A phenylalanine projects from a helix of the target, a GyrI-like domain-containing protein from Bacillota, beside the edge of a β-sheet. An 81-residue minibinder is designed to cover both features.

Target sequence: MYFETIPAENCVEILHIGAYDDEPISFQKMDLFAKETNVKRSKNYHREIYLNNENRVSKDKLKTILYYPIE

Starting binder: MSLEKKDLLSISYGSEDYMIHVIFLEAVGNNVYVAVYIEYKDGSAPEFVELELKDIDYENMTFEEFHNLGVKEFKKYKAEQ

Folding the sequences together gives this model.
Amino acid sequence: MYFETIPAENCVEILHIGAYDDEPISFQKMDLFAKETNVKRSKNYHREIYLNNENRVSKDKLKTILYYPIE
Amino acid sequence: MSLEKKDLLSISYGSEDYMIHVIFLEAVGNNVYVAVYIEYKDGSAPEFVELELKDIDYENMTFEEFHNLGVKEFKKYKAEQ
Repeated sequence: MYFETIPAENCVEILHIGAYDDEPISFQKMDLFAKETNVKRSKNYHREIYLNNENRVSKDKLKTILYYPIE
Repeated sequence: MSLEKKDLLSISYGSEDYMIHVIFLEAVGNNVYVAVYIEYKDGSAPEFVELELKDIDYENMTFEEFHNLGVKEFKKYKAEQ
């Protein structure tokens, strides 16, 4: 049995608008944001929340919350 | 290069019981649309609502101020249900 833990700590997050293949660009922005606000990423994993469905919207309209924990 | 508020970045806040995500969607005139997504650590179904916030000066808010506003408006919405 595998459990994913929702972090107790704060997270850096972004609303990614667009195709899933473009997520690396959003992670680069998250890392820059972490640096500019002087917060450190605490874990190597991230979580994704899919706010809409690719069966109902074009790829350029997909909305996904990406987040990772910070210290 | 600096980040802009339209890059849709923020800090989400977790506790022992839940994590709340307050996500700017768009500004139209003096109003702001926001998505509020709540994850529960006990495995309860997450909650999701989109709210229209009236007369919000988003451009002059910090990320933390906007997050706290979203949480406040979500709680008001829930109390009215």

All structures and changes in binding described here come from computation, not measurement. The target's phenylalanine, Phe33, initially meets binder Leu3, Leu9, Ile11 and Phe63. Nearby, binder residues 8 to 12 pair with target residues 11 to 15 through backbone hydrogen bonds. Each trial mutates the binder, starting from the best design so far.

## Trial 1: Position 4

The predicted effect of Glu4 to Asn on affinity is negligible. Neither side chain makes steady contact with the target from this spot in the binder's first helix, which may explain why the charge is dispensable. The starting design is retained.

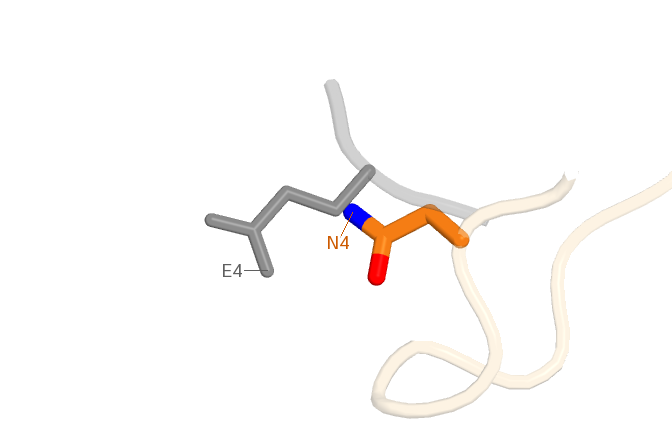
Glu4 to Asn, with the old binder laid onto the new pose and no target residue near enough to draw; close-ups show old side chains in gray, new ones in orange and target residues in blue. In every panel, a dashed line is a polar contact in that particular model; only those that persist from model to model count as bonds in the text.

## Trial 2: Positions 3, 11, 22 and 37

Together, Leu3 to Phe, Ile11 to Met, Val22 to Ile and Tyr37 to Lys are predicted to weaken binding. Originally, Leu3 and Ile11 both rest against target Phe33, Tyr37 meets target Ile49, and Val22 only grazes the target. The variant has no reliable docked structure, and no single mutation can be blamed. All are discarded.

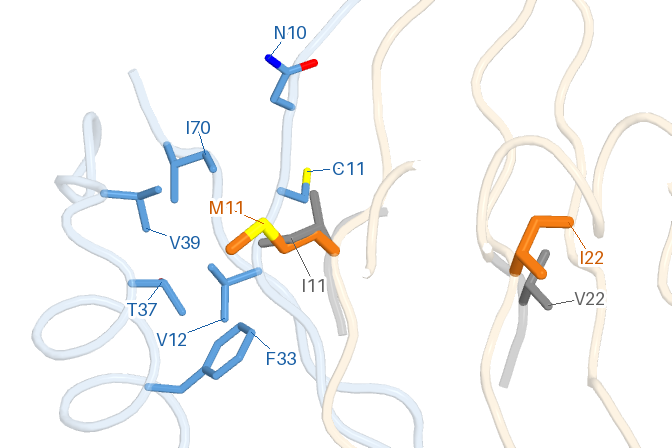
Ile11 to Met and Val22 to Ile, with target residues including Val12 and Phe33.

## Trial 3: Positions 7, 10, 11 and 39

With Asp7 to Tyr, Ser10 to Asp, Ile11 to Glu and Glu39 to Asn, the binder is expected to hold the target far less firmly. Its placement becomes uncertain. The mutations remove the charges that let Asp7 and Glu39 pair with target Lys29 and Arg47, and introduce acids where Ser10 bonded to target Glu13 and Ile11 met Phe33. Any of these could contribute, and none is kept.

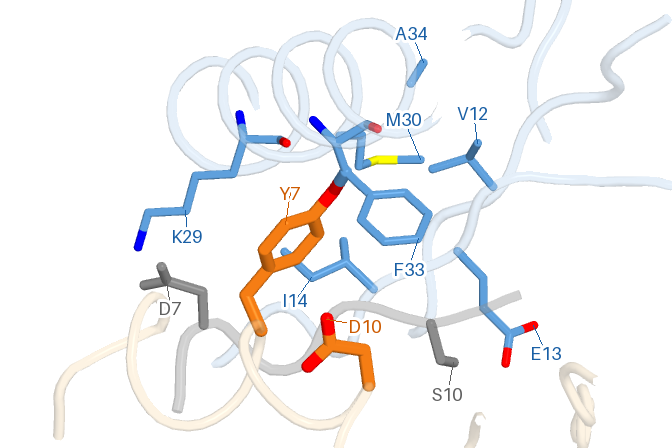
Asp7 to Tyr and Ser10 to Asp, with target residues including Glu13 and Lys29.

## Trial 4: Positions 8, 12, 23 and 39

Following Leu8 to Met, Ser12 to Ile, Ile23 to Arg and Glu39 to Tyr, predicted binding is much weaker. No dependable complex emerges. Leu8 and Ser12 belong to the paired segment, Arg23 puts a charge where isoleucine met target Leu15 and Ile65, and Tyr39 cannot form the salt bridge to target Arg47. These effects cannot be separated, and the set is dropped.

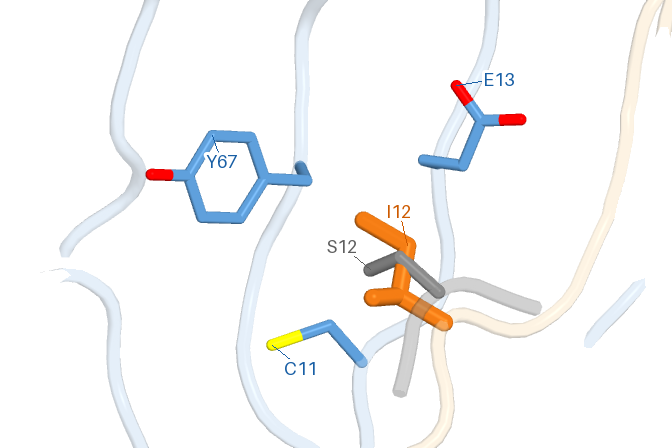
Ser12 to Ile, with target Cys11, Glu13 and Tyr67.

## Trial 5: Position 48

Relative to the best design so far, the Phe48 to Tyr variant probably binds about the same, according to the prediction. Either ring lies against target Leu51 from the binder's fourth strand, so the added hydroxyl appears to offer little. Phe48 stays.

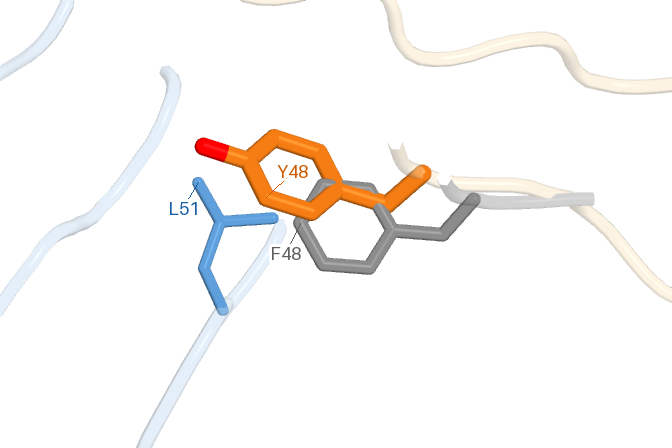
Phe48 to Tyr, with target Leu51.

## Trial 6: Position 24

The computed effect of Phe24 to His on affinity is detrimental. Phe24, in the second strand, only brushes target Leu15, and histidine has no lasting contact. Elsewhere, contacts shift, with binder Leu3 losing target Leu32 and Phe33. The more polar ring may act indirectly by unsettling the binder's own packing. Phe24 is retained.

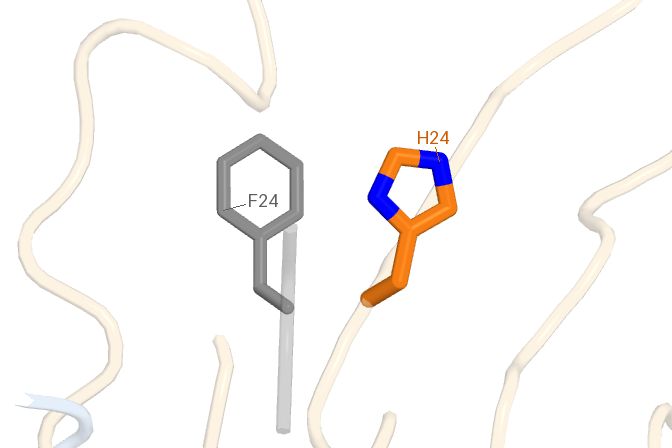
Phe24 to His, with no target residue close enough to show.

## Trial 7: Position 11

Ile11 to Ala in the binder's first strand weakens predicted binding. Isoleucine fits against target Val12 and Phe33, whereas alanine's methyl group loses both contacts. Binder Leu8 also loses its backbone hydrogen bond to target Leu15, suggesting that this side chain helps hold the strands together. The mutation is rejected.

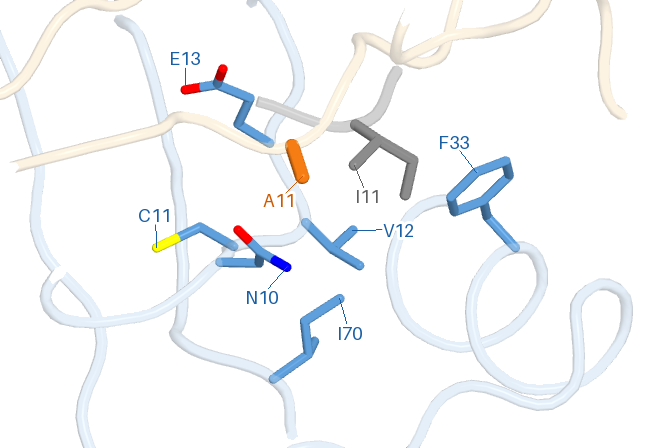
Ile11 to Ala, with target residues including Val12 and Phe33.

## Trial 8: Position 12

With Ser12 to Met, the modelled binder holds the target about as firmly as before. Methionine preserves the backbone hydrogen bond to target Cys11 and the contact with Glu13, and adds packing against Cys11 and Tyr67. The extra contact brings no evident benefit, so Ser12 stays.

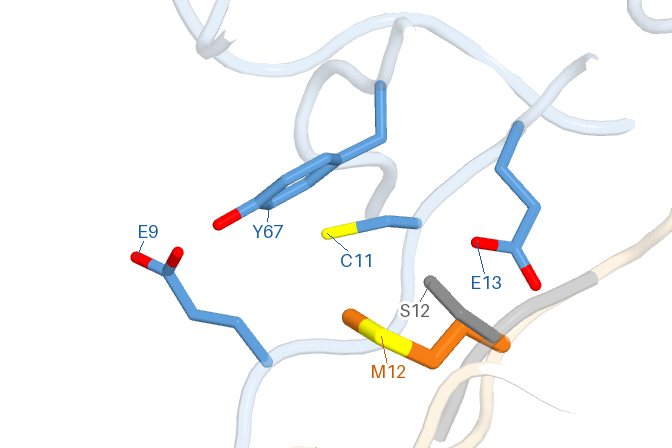
Ser12 to Met, with target Glu9, Cys11, Glu13 and Tyr67.

## Trial 9: Position 11

Following Ile11 to Glu, the binder is expected to bind more weakly. The variant cannot be placed with confidence. A carboxylate is plausibly a poor substitute against target Val12 and Phe33, because it would shed water without gaining a charged partner. Ile11 is retained.

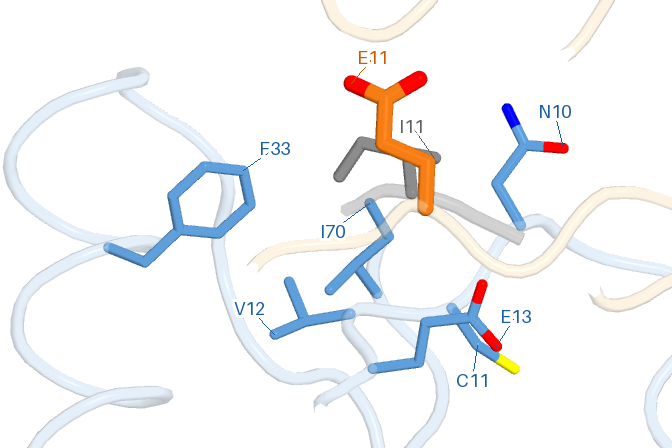
Ile11 to Glu, laid onto the earlier design's pose, with target residues including Val12 and Phe33.

## Trial 10: Position 11

Against the best design so far, Ile11 to Thr probably lowers affinity in the model. Threonine branches like isoleucine but is shorter and more polar. Like alanine, it loses target Val12 and Phe33, and the backbone bond from binder Leu8 to target Leu15 disappears. Branching alone seems insufficient without nonpolar bulk, and Ile11 stays.

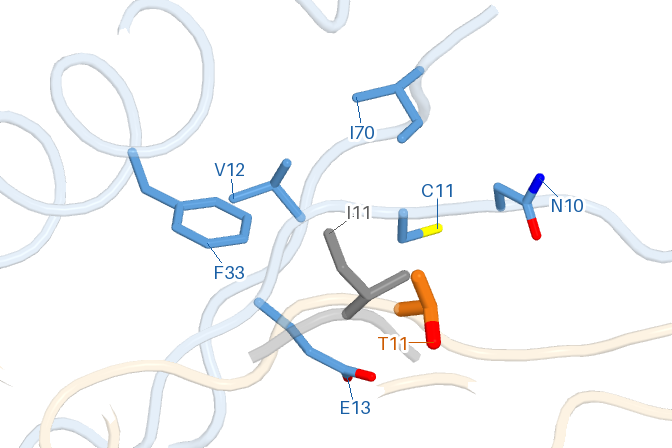
Ile11 to Thr, with target residues including Val12 and Phe33.

## Trial 11: Position 3

For Leu3 to Tyr, no appreciable effect on affinity is expected. Both side chains lie against Leu32 and Phe33 of the target helix. Tyrosine gives up target Lys29 but reaches Glu36 and hydrogen-bonds to it, an exchange that may roughly balance. The starting design remains the best so far.

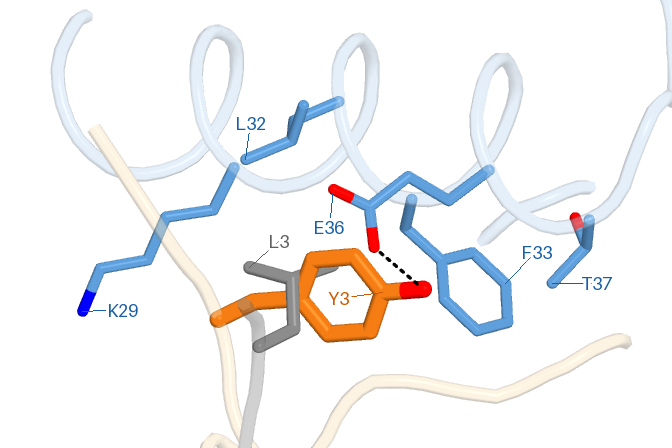
Leu3 to Tyr, with target residues including Lys29, Phe33 and Glu36.

## Trial 12: Position 2

Ser2 to Asp, near the binder's amino terminus, greatly strengthens predicted binding. The contacts do not explain this. Serine scarcely reaches target Glu36, and aspartate puts a like charge near it. Elsewhere, binder Gly14 gains a backbone hydrogen bond to target Asn10, while binder Asp7 loses its salt bridge to Lys29. An acid just before a helix can stabilize its first turn, but that explanation is conjecture. Asp2 is carried forward.

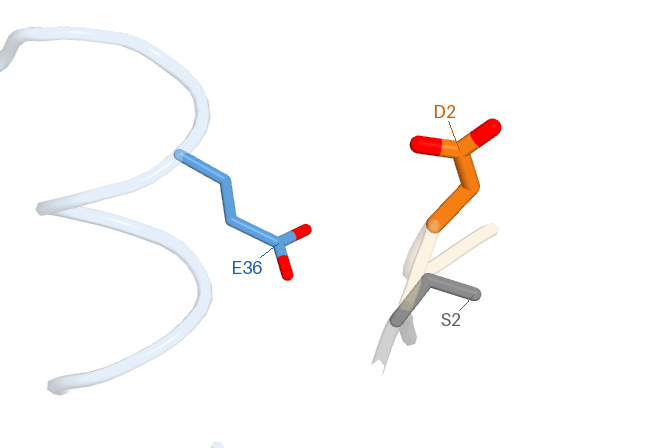
Ser2 to Asp, with target Glu36.

## Trial 13: Position 13

With Tyr13 to Phe, the binder is predicted to hold the target far less firmly. In the Asp2 design, this loop tyrosine makes only glancing contact with target Asn10. Phenylalanine sits more closely against it, and the salt bridge from binder Asp7 to target Lys29 returns. Neither change accounts for the decline. The mutation is set aside.

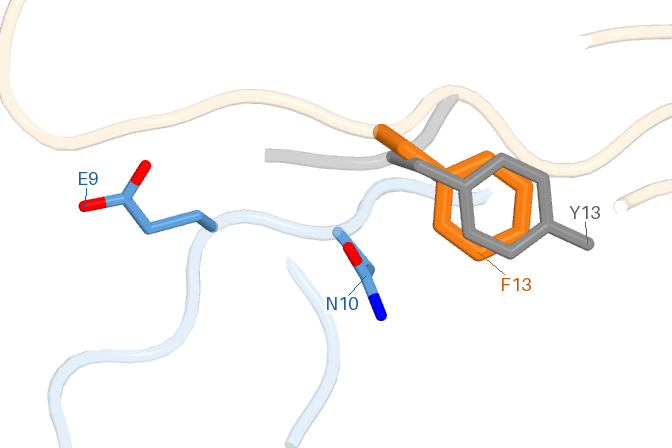
Tyr13 to Phe, with target Glu9 and Asn10.

## Trial 14: Position 23

Following Ile23 to Phe, the computed binding is stronger. From the second strand, isoleucine contacts target Glu13, Leu15 and Ile65, and phenylalanine keeps these while reaching Ile14. Binder Met19 and Tyr37 also gain packing, although Ser10 loses its side-chain hydrogen bond to target Glu13. The broad ring probably covers this largely nonpolar patch more fully. Phe23 joins Asp2.

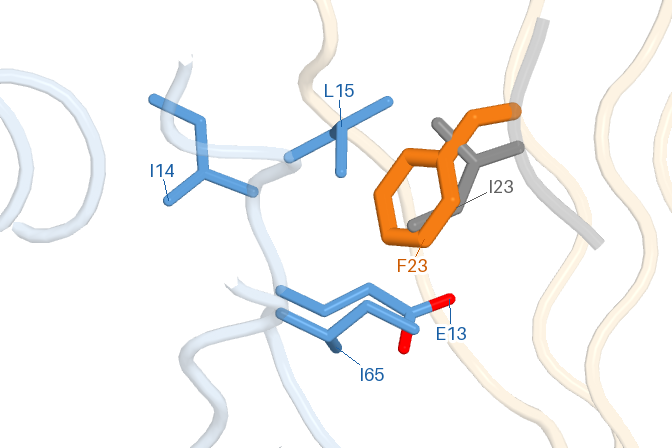
Ile23 to Phe, with target Glu13, Ile14, Leu15 and Ile65.

## Trial 15: Positions 3, 4, 8 and 13

Compared with the best design so far, the variant carrying Leu3 to Ala, Glu4 to Asn, Leu8 to Gly and Tyr13 to Phe is predicted to bind better. Ala3 gives up leucine's contacts with the target helix, while Asn4 now meets target Phe33 and hydrogen-bonds to Glu36. Gly8 loses packing against target Leu15 and Ile17 but keeps the backbone bond to Leu15. Phe13 settles against target Asn10.

In earlier backgrounds, Asn4 alone was neutral and Phe13 alone was strongly unfavorable, so context appears to matter. No one mutation can be credited, and all four are kept.

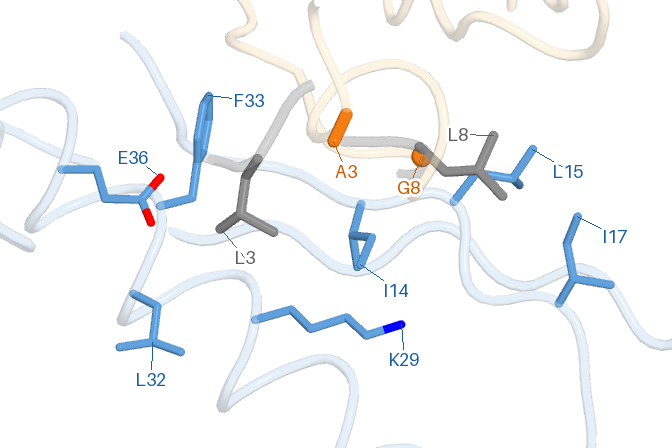
Leu8 to Gly and Leu3 to Ala, with target residues including Leu15, Ile17 and Phe33.

## Trial 16: Positions 7, 39, 41 and 50

The predicted effect of Asp7 to Ile, Glu39 to Ile, Lys41 to Gln and Glu50 to Ala is strongly detrimental. Asp7 has little contact at this stage, but Glu39 pairs with target Arg47 and bonds to Tyr67, Lys41 bonds to the backbone of target Pro7, and Glu50 pairs with target Lys63. Removing these charges together may explain why no trustworthy arrangement is found. The set is discarded.

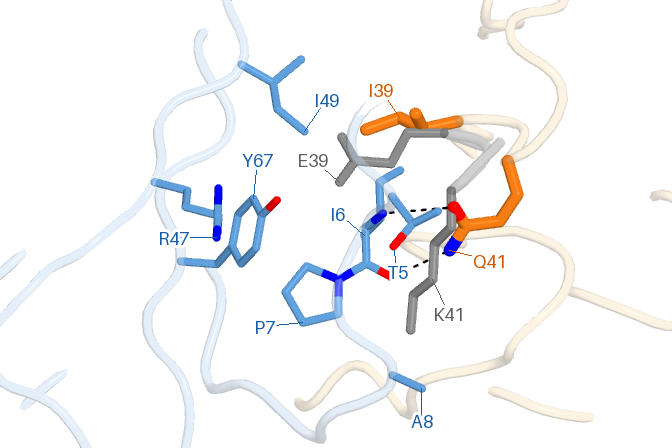
Glu39 to Ile and Lys41 to Gln, with target residues including Pro7, Arg47 and Tyr67.

## Trial 17: Position 12

Ser12 to Val in the binder is expected to weaken binding. Valine keeps the backbone hydrogen bond to target Cys11 and adds packing against Cys11 and Glu13, so the contacts leave the decline unexplained. Since unbranched methionine was tolerated earlier, branching near the backbone may fit poorly here. Ser12 stays.

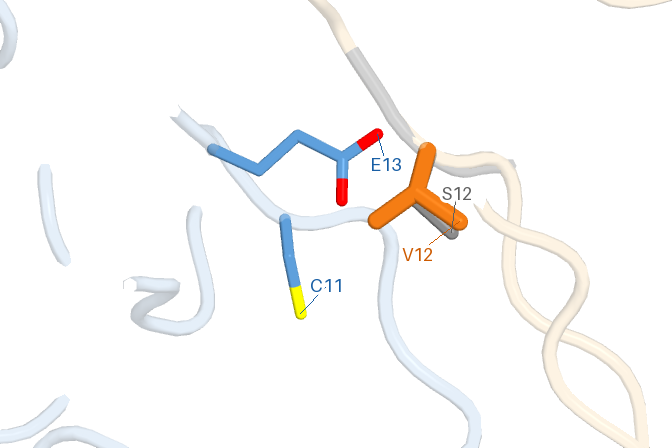
Ser12 to Val, with target Cys11 and Glu13.

## What the target wants

The best design overall comes from trial 15 and carries Asp2, Ala3, Asn4, Gly8, Phe13 and Phe23. It is predicted to bind far better than the starting design, with a confidently modelled interface.

Final binder: MDANKKDGLSISFGSEDYMIHVFFLEAVGNNVYVAVYIEYKDGSAPEFVELELKDIDYENMTFEEFHNLGVKEFKKYKAEQ

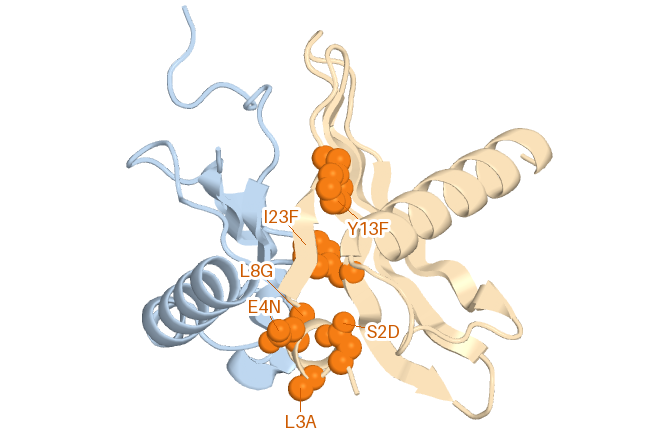
The final complex, with the target pale blue, the binder pale orange and side chains that differ from the start shown as orange spheres.

The predictions favor a binder whose residues 8, 10 and 12 pair through their backbones with target Leu15, Glu13 and Cys11. Nonpolar side chains at binder positions 9, 11 and 63 surround target Phe33. Of these, only position 11 is tested, and it prefers isoleucine to smaller, polar or charged replacements. Over the target's sheet, phenylalanine is favored at binder position 23, alongside the untested Met19 and His21. Aspartate is favored at position 2, for reasons that remain unclear.

Binder Glu39, Lys41 and Glu50 supply polar contacts to target Arg47, Pro7 and Lys63. They seem worth preserving, although they are mutated only in groups. The predictions argue against valine at position 12, histidine at position 24, and phenylalanine at position 13 introduced on its own. They also caution against adding contacts for their own sake, since closer packing does not consistently improve computed binding.